User: The target is an acyl carrier protein from Alphaproteobacteria: MKPFFFEVVGAISQVLQLAEPPNWTEATRLEADLGMDSGLMLELIMQIEETIPRVVIDQATLSYDQFETVGSVCDFVCASQKQEAVA
The starting nanobody, numbered sequentially along its chain, is: QVQLVESGGGLVQAGGSLRLSCAASGFTSNLFMVAWYRQAPGKEREWVAAINWARGSTRYADSVKGRFTISRDNAKNTVYLQMNSLKPEDTAVYYCNVFQFRRNGPNESYWGQGTQVTVSA

Predicted structure:
């Protein structure tokens, strides 16, 4: 599984207000399979920032196709990680 | 053309309250997020709270949960940040940010000039 898979699934589940754990894969499509529109994807961005540590969103480079699938969201989260300085 | 007008900052004693306003105009859709950020001298800018304009949902940083409330007034195109139980560590310049996420066309991000909030012990 890609890094952050469970965190991303959890964030999407919260946005969609699901009562039960989803059975999604990295290939699950946010719009086509889950019915997420631009407003819900914006909500997902907000949820990710609130719940996944060290995510720093670069608003200038954010693009709609980063939210095509669960897998592409995982890639986005991974790429958005601020490196933690360790002494 | 998008314009942001911030107001409501000032000096307040610890335990006090302030309400910040961010009046926004010039948007072509309601698919945007309004967020408050703050920056204290010598520190990185940090996210404080956000509201999804279309849906009305809100999110808060842990450091302000239970004390700050973000809200909107659709008729005035204005977002508010109600800040209660203020602490000296809340002292910062507070910035309003509007982010518009688009399927077709470029994303847009706009920042206000900031409003100073100072909380004395």
């Amino acid at each position: 599984m890609k890094p952050f898979f469970f965190e991303v699934v959890g964030a999407i589940s919260q946005v969609l207000q699901l009562a039960e754990p989803p059975n999604w894969t990295e290939a699950t499509r946010l719009e086509a399979d889950l019915g997420m529109d631009s407003g819900l994807m914006l909500e997902l961005i907000m949820q990710i920032e609130e719940t996944i540590p060290r995510v720093v969103i670069d608003q200038a480079t954010l693009s709609y196709d980063q939210f095509e699938t669960v897998g592409s969201v995982c890639d986005f989260v991974c790429a958005s990680q601020k490196q933690e300085a360790v002494a | 053309q998008v314009q942001l007008v911030e107001s409501g900052g000032g000096l307040v004693q610890a335990g006090g309250s302030l309400r910040l306003s961010c009046a926004a105009s010039g948007f072509t859709s309601n698919l945007f997020m309004v967020a408050w950020y703050r920056q204290a001298p010598g520190k990185e800018r940090e996210w404080v709270a956000a509201i999804n304009w279309a849906r009305g949902s809100t999110r808060y940083a842990d450091s302000v949960k239970g004390r700050f409330t973000i809200s909107r007034d659709n008729a005035k195109n204005t977002v508010y940040l109600q800040m209660n139980s203020l602490k000296p560590e809340d002292t910062a310049v507070y910035y309003c940010n509007v982010f518009q996420f688009r399927r077709n066309g470029p994303n847009e991000s706009y920042w206000g000039q900031g409003t100073q909030v100072t909380v004395s012990a």

Advisor: All structures and binding outcomes here are computed predictions, not experimental measurements.

User: What does N52→A/F99→Q/S109→N do in the first round?

Advisor: It ranks worse than the starting design. Originally, binder N52 hydrogen-bonds to target G39 and E43, binder F99 rests against target L42, Q59 and L62, and binder S109 hydrogen-bonds to that same Q59. The variant has no reliable placement, and no single change can be blamed.

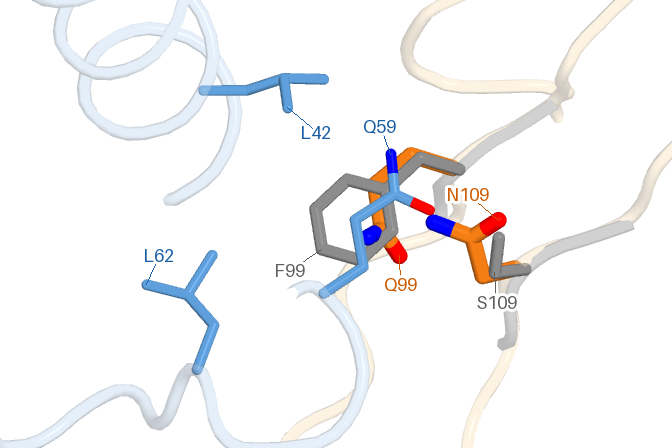
F99→Q and S109→N are overlaid on the earlier pose near target L42, Q59 and L62, with old side chains gray, new ones orange and target residues blue. Here and below, any dashes link polar atoms that lie close in one sampled model; the text counts only contacts that most of the models share.

User: What about M33→I/N52→A/N107→S?

Advisor: This scores below the start. Binder M33 and N52 originally lie against target M46, while binder N107 hydrogen-bonds to the backbone of target L62. What their replacements touch is uncertain.

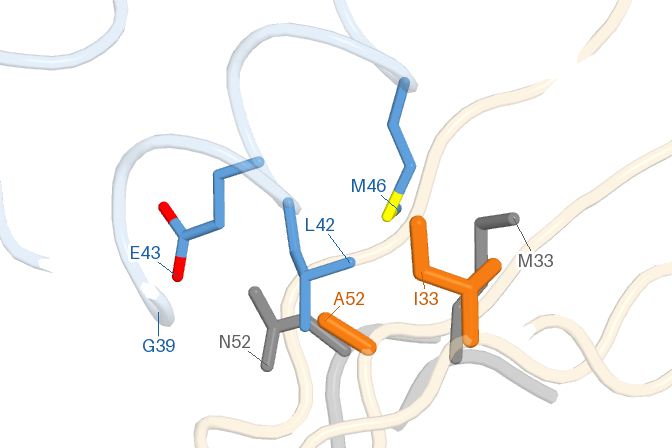
N52→A and M33→I are shown with target G39, L42, E43 and M46.

User: How does R103→W fare in CDR3?

Advisor: It ranks worse. The arginine forms a salt bridge with target E31 and leans on target Y64. Tryptophan cannot supply that positive charge, a plausible reason, although its own position is unresolved.

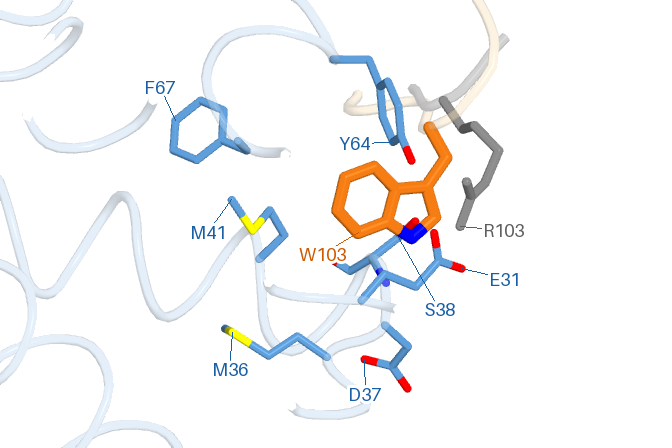
R103→W appears with target residues including E31, Y64 and F67.

User: And N52→A by itself?

Advisor: It ranks better, and this variant becomes the parent sequence for the next round. The CDR2 alanine gives up asparagine's hydrogen bonds to target G39 and E43 and its contact with M46, and simply nestles against E43.

The surroundings also shift. Binder R55 gains a hydrogen bond to the backbone of target V15, and binder L31 and R59 reach target G39 and E49, respectively. Salt bridges from binder E44 to target K82 and binder R59 to target E43 disappear, as does binder W47's contact with target E50. A smaller residue may let the loop settle more favorably.

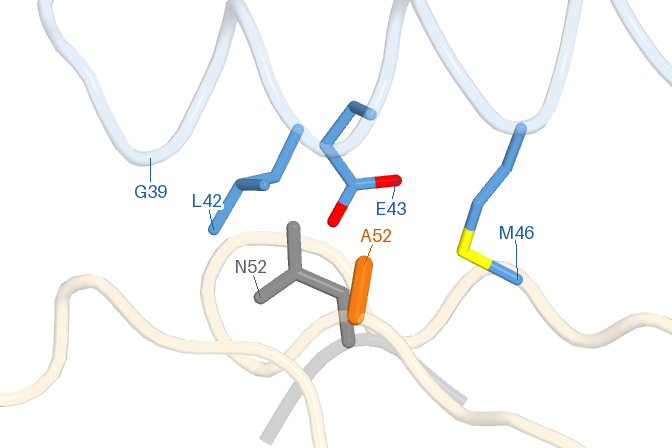
N52→A is shown beside target G39, L42, E43 and M46.

User: What happens with F99→Y?

Advisor: It scores about level with the parent sequence and is not kept. Tyrosine preserves the ring's contacts with target L42, Q59 and L62 and adds a hydrogen bond to the Q59 backbone, while binder L31 loses target G39. An extra hydrogen bond need not bring a net gain.

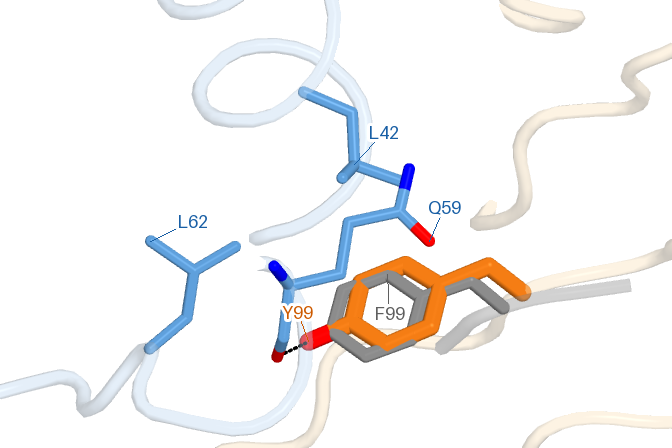
F99→Y appears among target L42, Q59 and L62.

User: How about W53→F/T58→N/R103→I?

Advisor: That ranks far worse. Binder W53 and T58 only graze target E43 and M46, respectively, whereas binder R103 pairs with target E31. Losing that charge may contribute, but the changes come together and the modelled complex is unreliable.

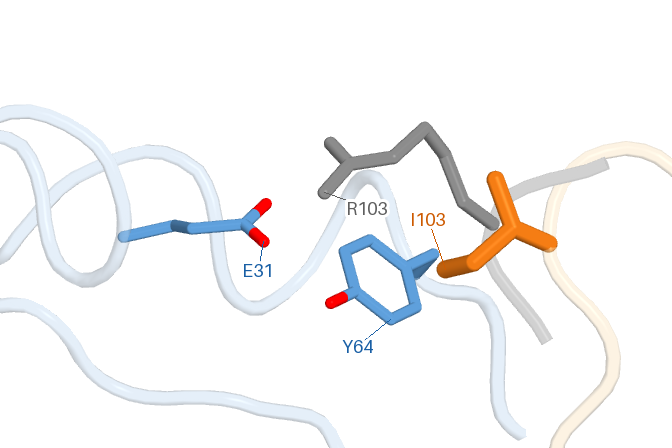
R103→I is overlaid on the earlier pose beside target E31 and Y64.

User: What does A54→P/S57→G/S109→A do?

Advisor: It is predicted to diminish binding greatly. Proline loses alanine's hold on target G39 and E43, and glycine removes serine's hydrogen bond to E43. Binder A52 shifts from target E43 to M46, and binder R55 loses its bond to target V15. Binder position 109 stays marginal, so a disturbed CDR2 seems the likelier cause.

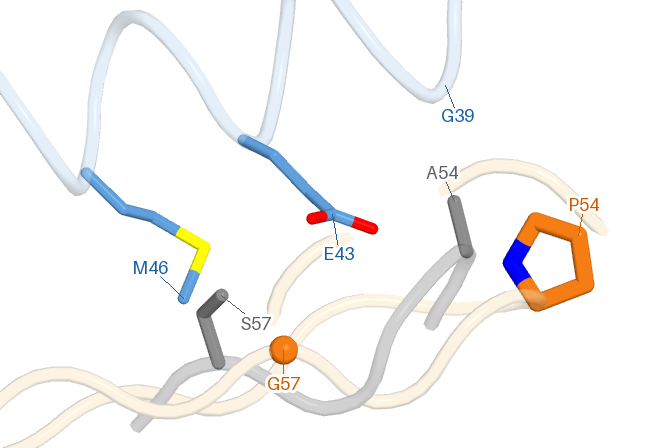
S57→G and A54→P are shown with target G39, E43 and M46.

User: And I51→V/R55→F/F101→W?

Advisor: The variant scores far below the parent sequence and cannot be placed with confidence. In the parent, binder I51 is peripheral, but binder R55 hydrogen-bonds to target V15 and Q17, which a phenylalanine side chain cannot do. Binder F101 sits among target M41, L42, Y64 and F67, where tryptophan might be too bulky.

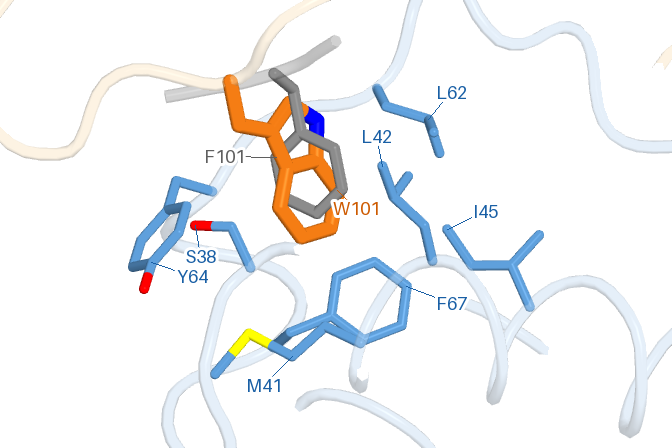
F101→W appears with target residues including M41, L42, Y64 and F67.

User: Where does L31→M/M33→S/G56→S land?

Advisor: Far below the parent sequence. Binder M31 adds contact with target D37, but binder S33 trades hydrophobic contact with target L42 and M46 for a hydrogen bond to Q59. The backbone bond from binder position 56 to target E43 vanishes, though binder A54 gains one. The new contacts apparently fail to repay the losses.

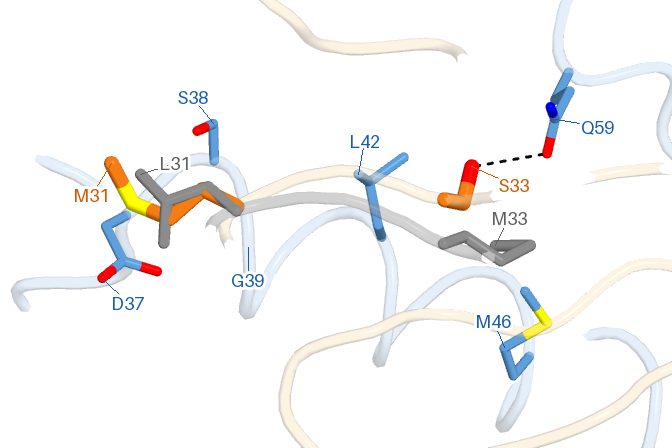
L31→M and M33→S are shown near target D37, G39, L42, M46 and Q59.

User: What comes of R59→D/N97→G/F99→Y?

Advisor: It ranks far worse, with no dependable structure. Binder R59 forms salt bridges with target E49 and E50, which would probably repel aspartate. Binder N97 only brushes target Q59, and F99→Y alone is neutral, so the charge reversal is the leading suspect, though it is not isolated.

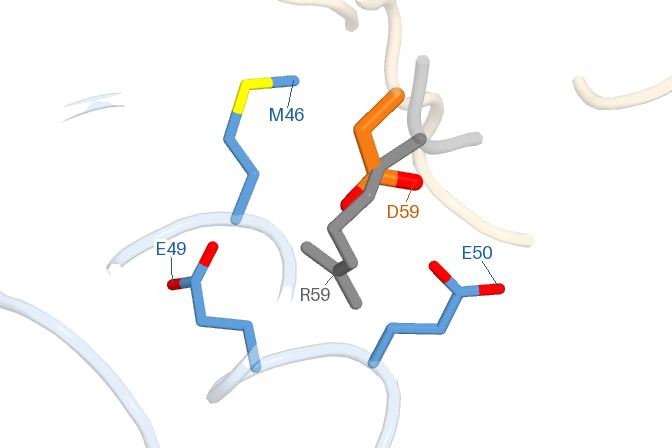
R59→D appears beside target M46, E49 and E50.

User: How does F32→S/M33→I/R102→H fare?

Advisor: It is predicted to boost binding, and all three changes join the parent sequence. Like methionine, binder I33 lies against target L42 and M46, while binder positions 32 and 102 still only skim the target. Binder A52 gains contact with target M46, and binder L31 loses target G39. The more rigid isoleucine may suit this hydrophobic patch, but the contacts do not single out a cause.

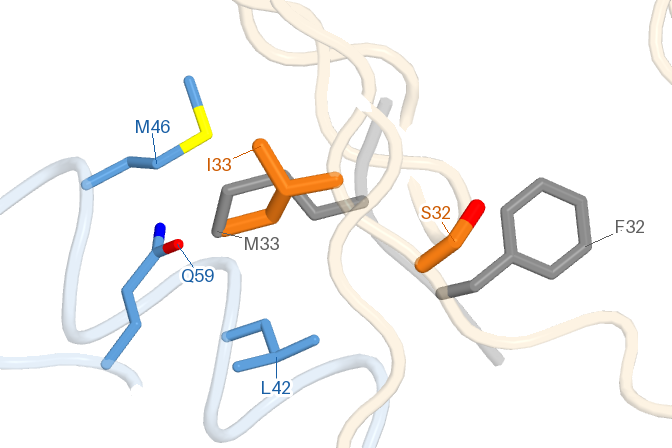
M33→I and F32→S are shown with target L42, M46 and Q59.

User: What about I51→T/T58→A?

Advisor: This pair scores far below the new parent sequence, and its placement is uncertain. Both original residues hardly reach target M46, so direct contacts do not explain the drop.

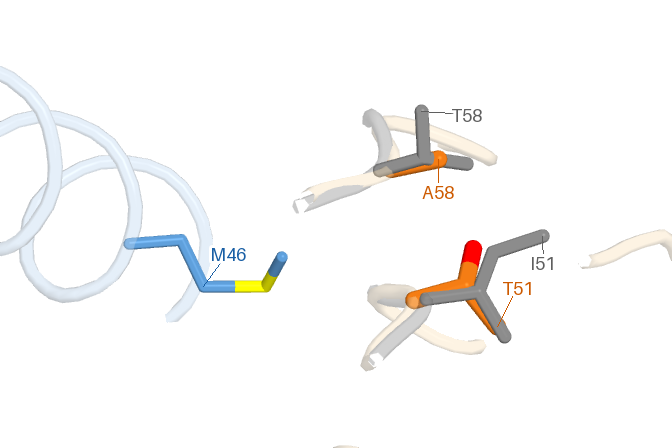
T58→A and I51→T are overlaid on the earlier pose near target M46.

User: What does A52→R do?

Advisor: It ranks far worse. Alanine fits against target E43 and M46, while arginine yields no trustworthy arrangement. Its charge could complement E43, but there is probably too little room.

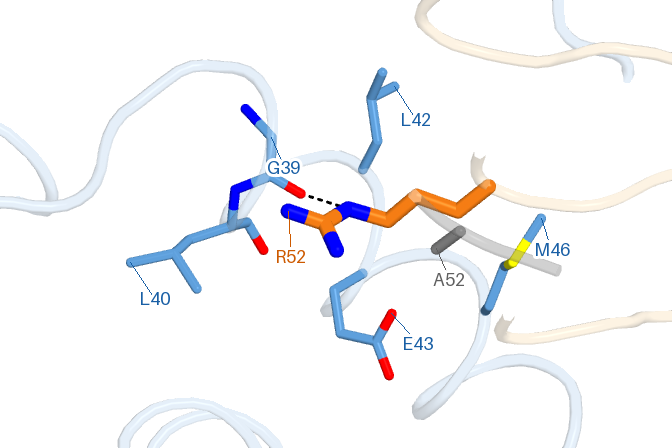
A52→R appears with target G39, L40, L42, E43 and M46.

User: And A52→L?

Advisor: Leucine is predicted to diminish binding sharply. It keeps contact with target E43 and M46 and adds L42, and the framework contacts of binder E44 and W47 return. However, binder A54 loses target G39, and binder R55 loses target Q17. The added bulk seems to displace the neighboring loop.

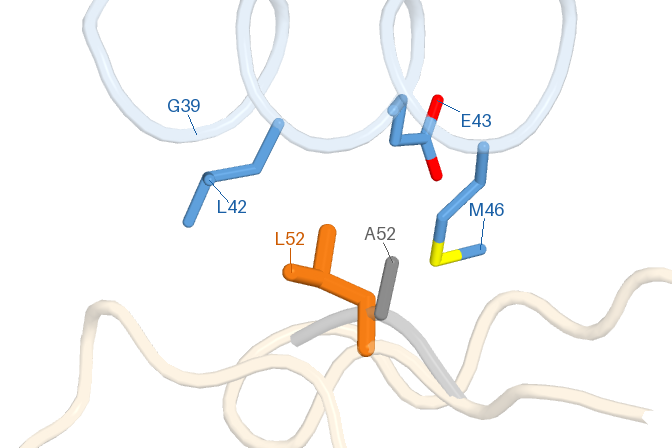
A52→L is shown beside target G39, L42, E43 and M46.

User: How about A52→K?

Advisor: Lysine scores far below alanine, with no reliable position against target E43 and M46. Asparagine, arginine, leucine and lysine all trail alanine despite their different chemistry, which suggests that size governs this site.

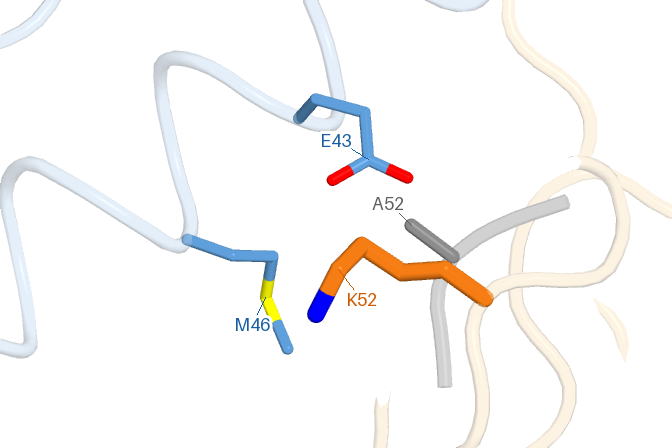
A52→K appears next to target E43 and M46.

User: What happens with S57→D?

Advisor: It ranks far worse. Serine hydrogen-bonds to target E43, and aspartate replaces that donor with a negative charge. Repulsion is a reasonable inference, although the new geometry is uncertain.

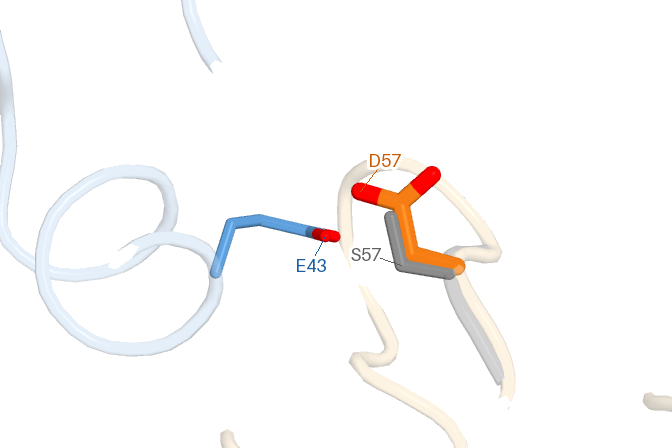
S57→D is overlaid on the earlier pose beside target E43.

User: Where does G56→Y/F99→T/N107→W land?

Advisor: Far below the parent sequence, without a dependable placement. In the parent, binder G56 bonds through its backbone to target E43, binder F99 covers target L42, Q59 and L62, and binder N107 bonds to the backbones of the latter two. Crowding, lost ring contact or lost hydrogen bonds could each contribute.

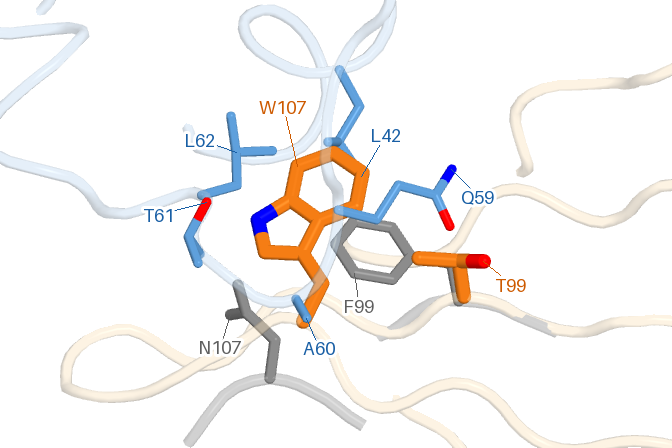
N107→W and F99→T are overlaid on the earlier pose near target L42, Q59, A60, T61 and L62.

User: What comes of S32→R/F101→M/R103→N?

Advisor: It ranks worse. Binder position 32 remains marginal. Methionine keeps some of the ring's contacts but loses target M41 and F67, while asparagine retains target Y64 without the salt bridge to E31. Either loss may matter, and gains such as a salt bridge from binder R55 to target D37 apparently do not compensate.

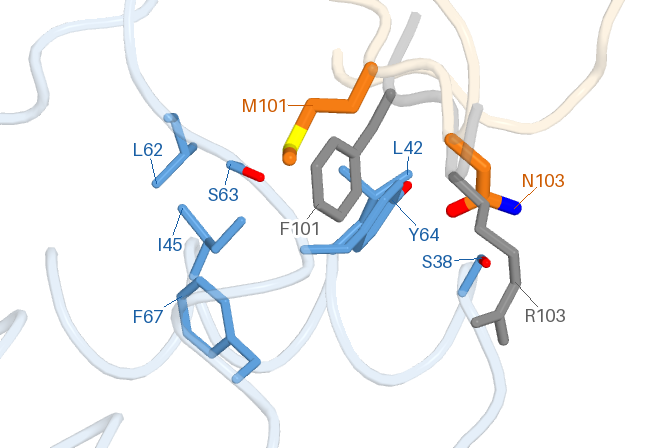
F101→M and R103→N are shown with target residues including L42, L62, Y64 and F67.

User: How does L31→G/A54→S fare?

Advisor: It ranks far better, and both changes are kept. Binder L31 has no consistent target contact in the parent sequence, whereas glycine lightly brushes target S38, G39 and L42. Binder S54 rests against target G39 and E43, as alanine does. These small differences do not explain so large a gain, and neither change can take the credit alone.

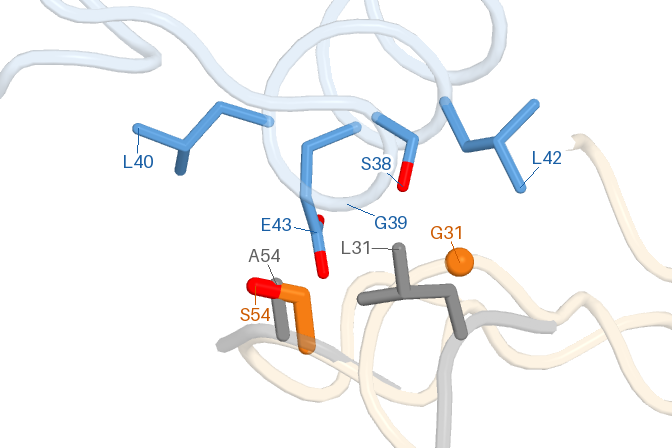
A54→S and L31→G appear with target S38, G39, L40, L42 and E43.

User: Which design is best overall?

Advisor: The one carrying L31→G/F32→S/M33→I/N52→A/A54→S/R102→H, which scores far above the start and has a confidently predicted interface.

Its sequence is: QVQLVESGGGLVQAGGSLRLSCAASGFTSNGSIVAWYRQAPGKEREWVAAIAWSRGSTRYADSVKGRFTISRDNAKNTVYLQMNSLKPEDTAVYYCNVFQFHRNGPNESYWGQGTQVTVSA

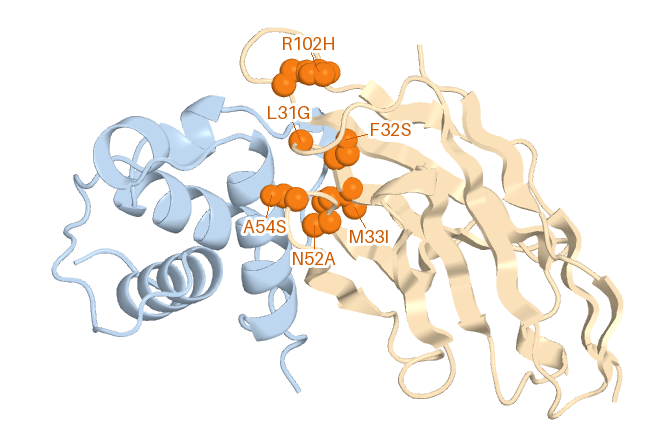
The whole final complex shows the target in pale blue and the binder in pale orange, with side chains that differ from the start as orange spheres.

User: What does this target want from a binder?

Advisor: The predictions favor a hydrophobic center. Binder I33, A50 and A52 cover target M46, with I33 also reaching target L42. An aromatic ring at binder position 99, phenylalanine or tyrosine, meets target L42, Q59 and L62, and binder F101 fits among target M41, L42, Y64 and F67.

Around target E43, they favor small CDR2 residues: alanine at 52, serine at 54, and G56 and S57 supplying hydrogen bonds. Binder R55 and N107 bond to the target's backbone. Positive charges suit the acidic edges, with binder R59 facing target E49 and E50 and binder R103 facing target E31.

The clearest things to avoid in the binder are bulk at 52, negative charge at 57 and loss of the arginine at 103. Combined changes also argue, less directly, against an acid at 59, small polar residues at 33 or 99, and replacing G56 or F101.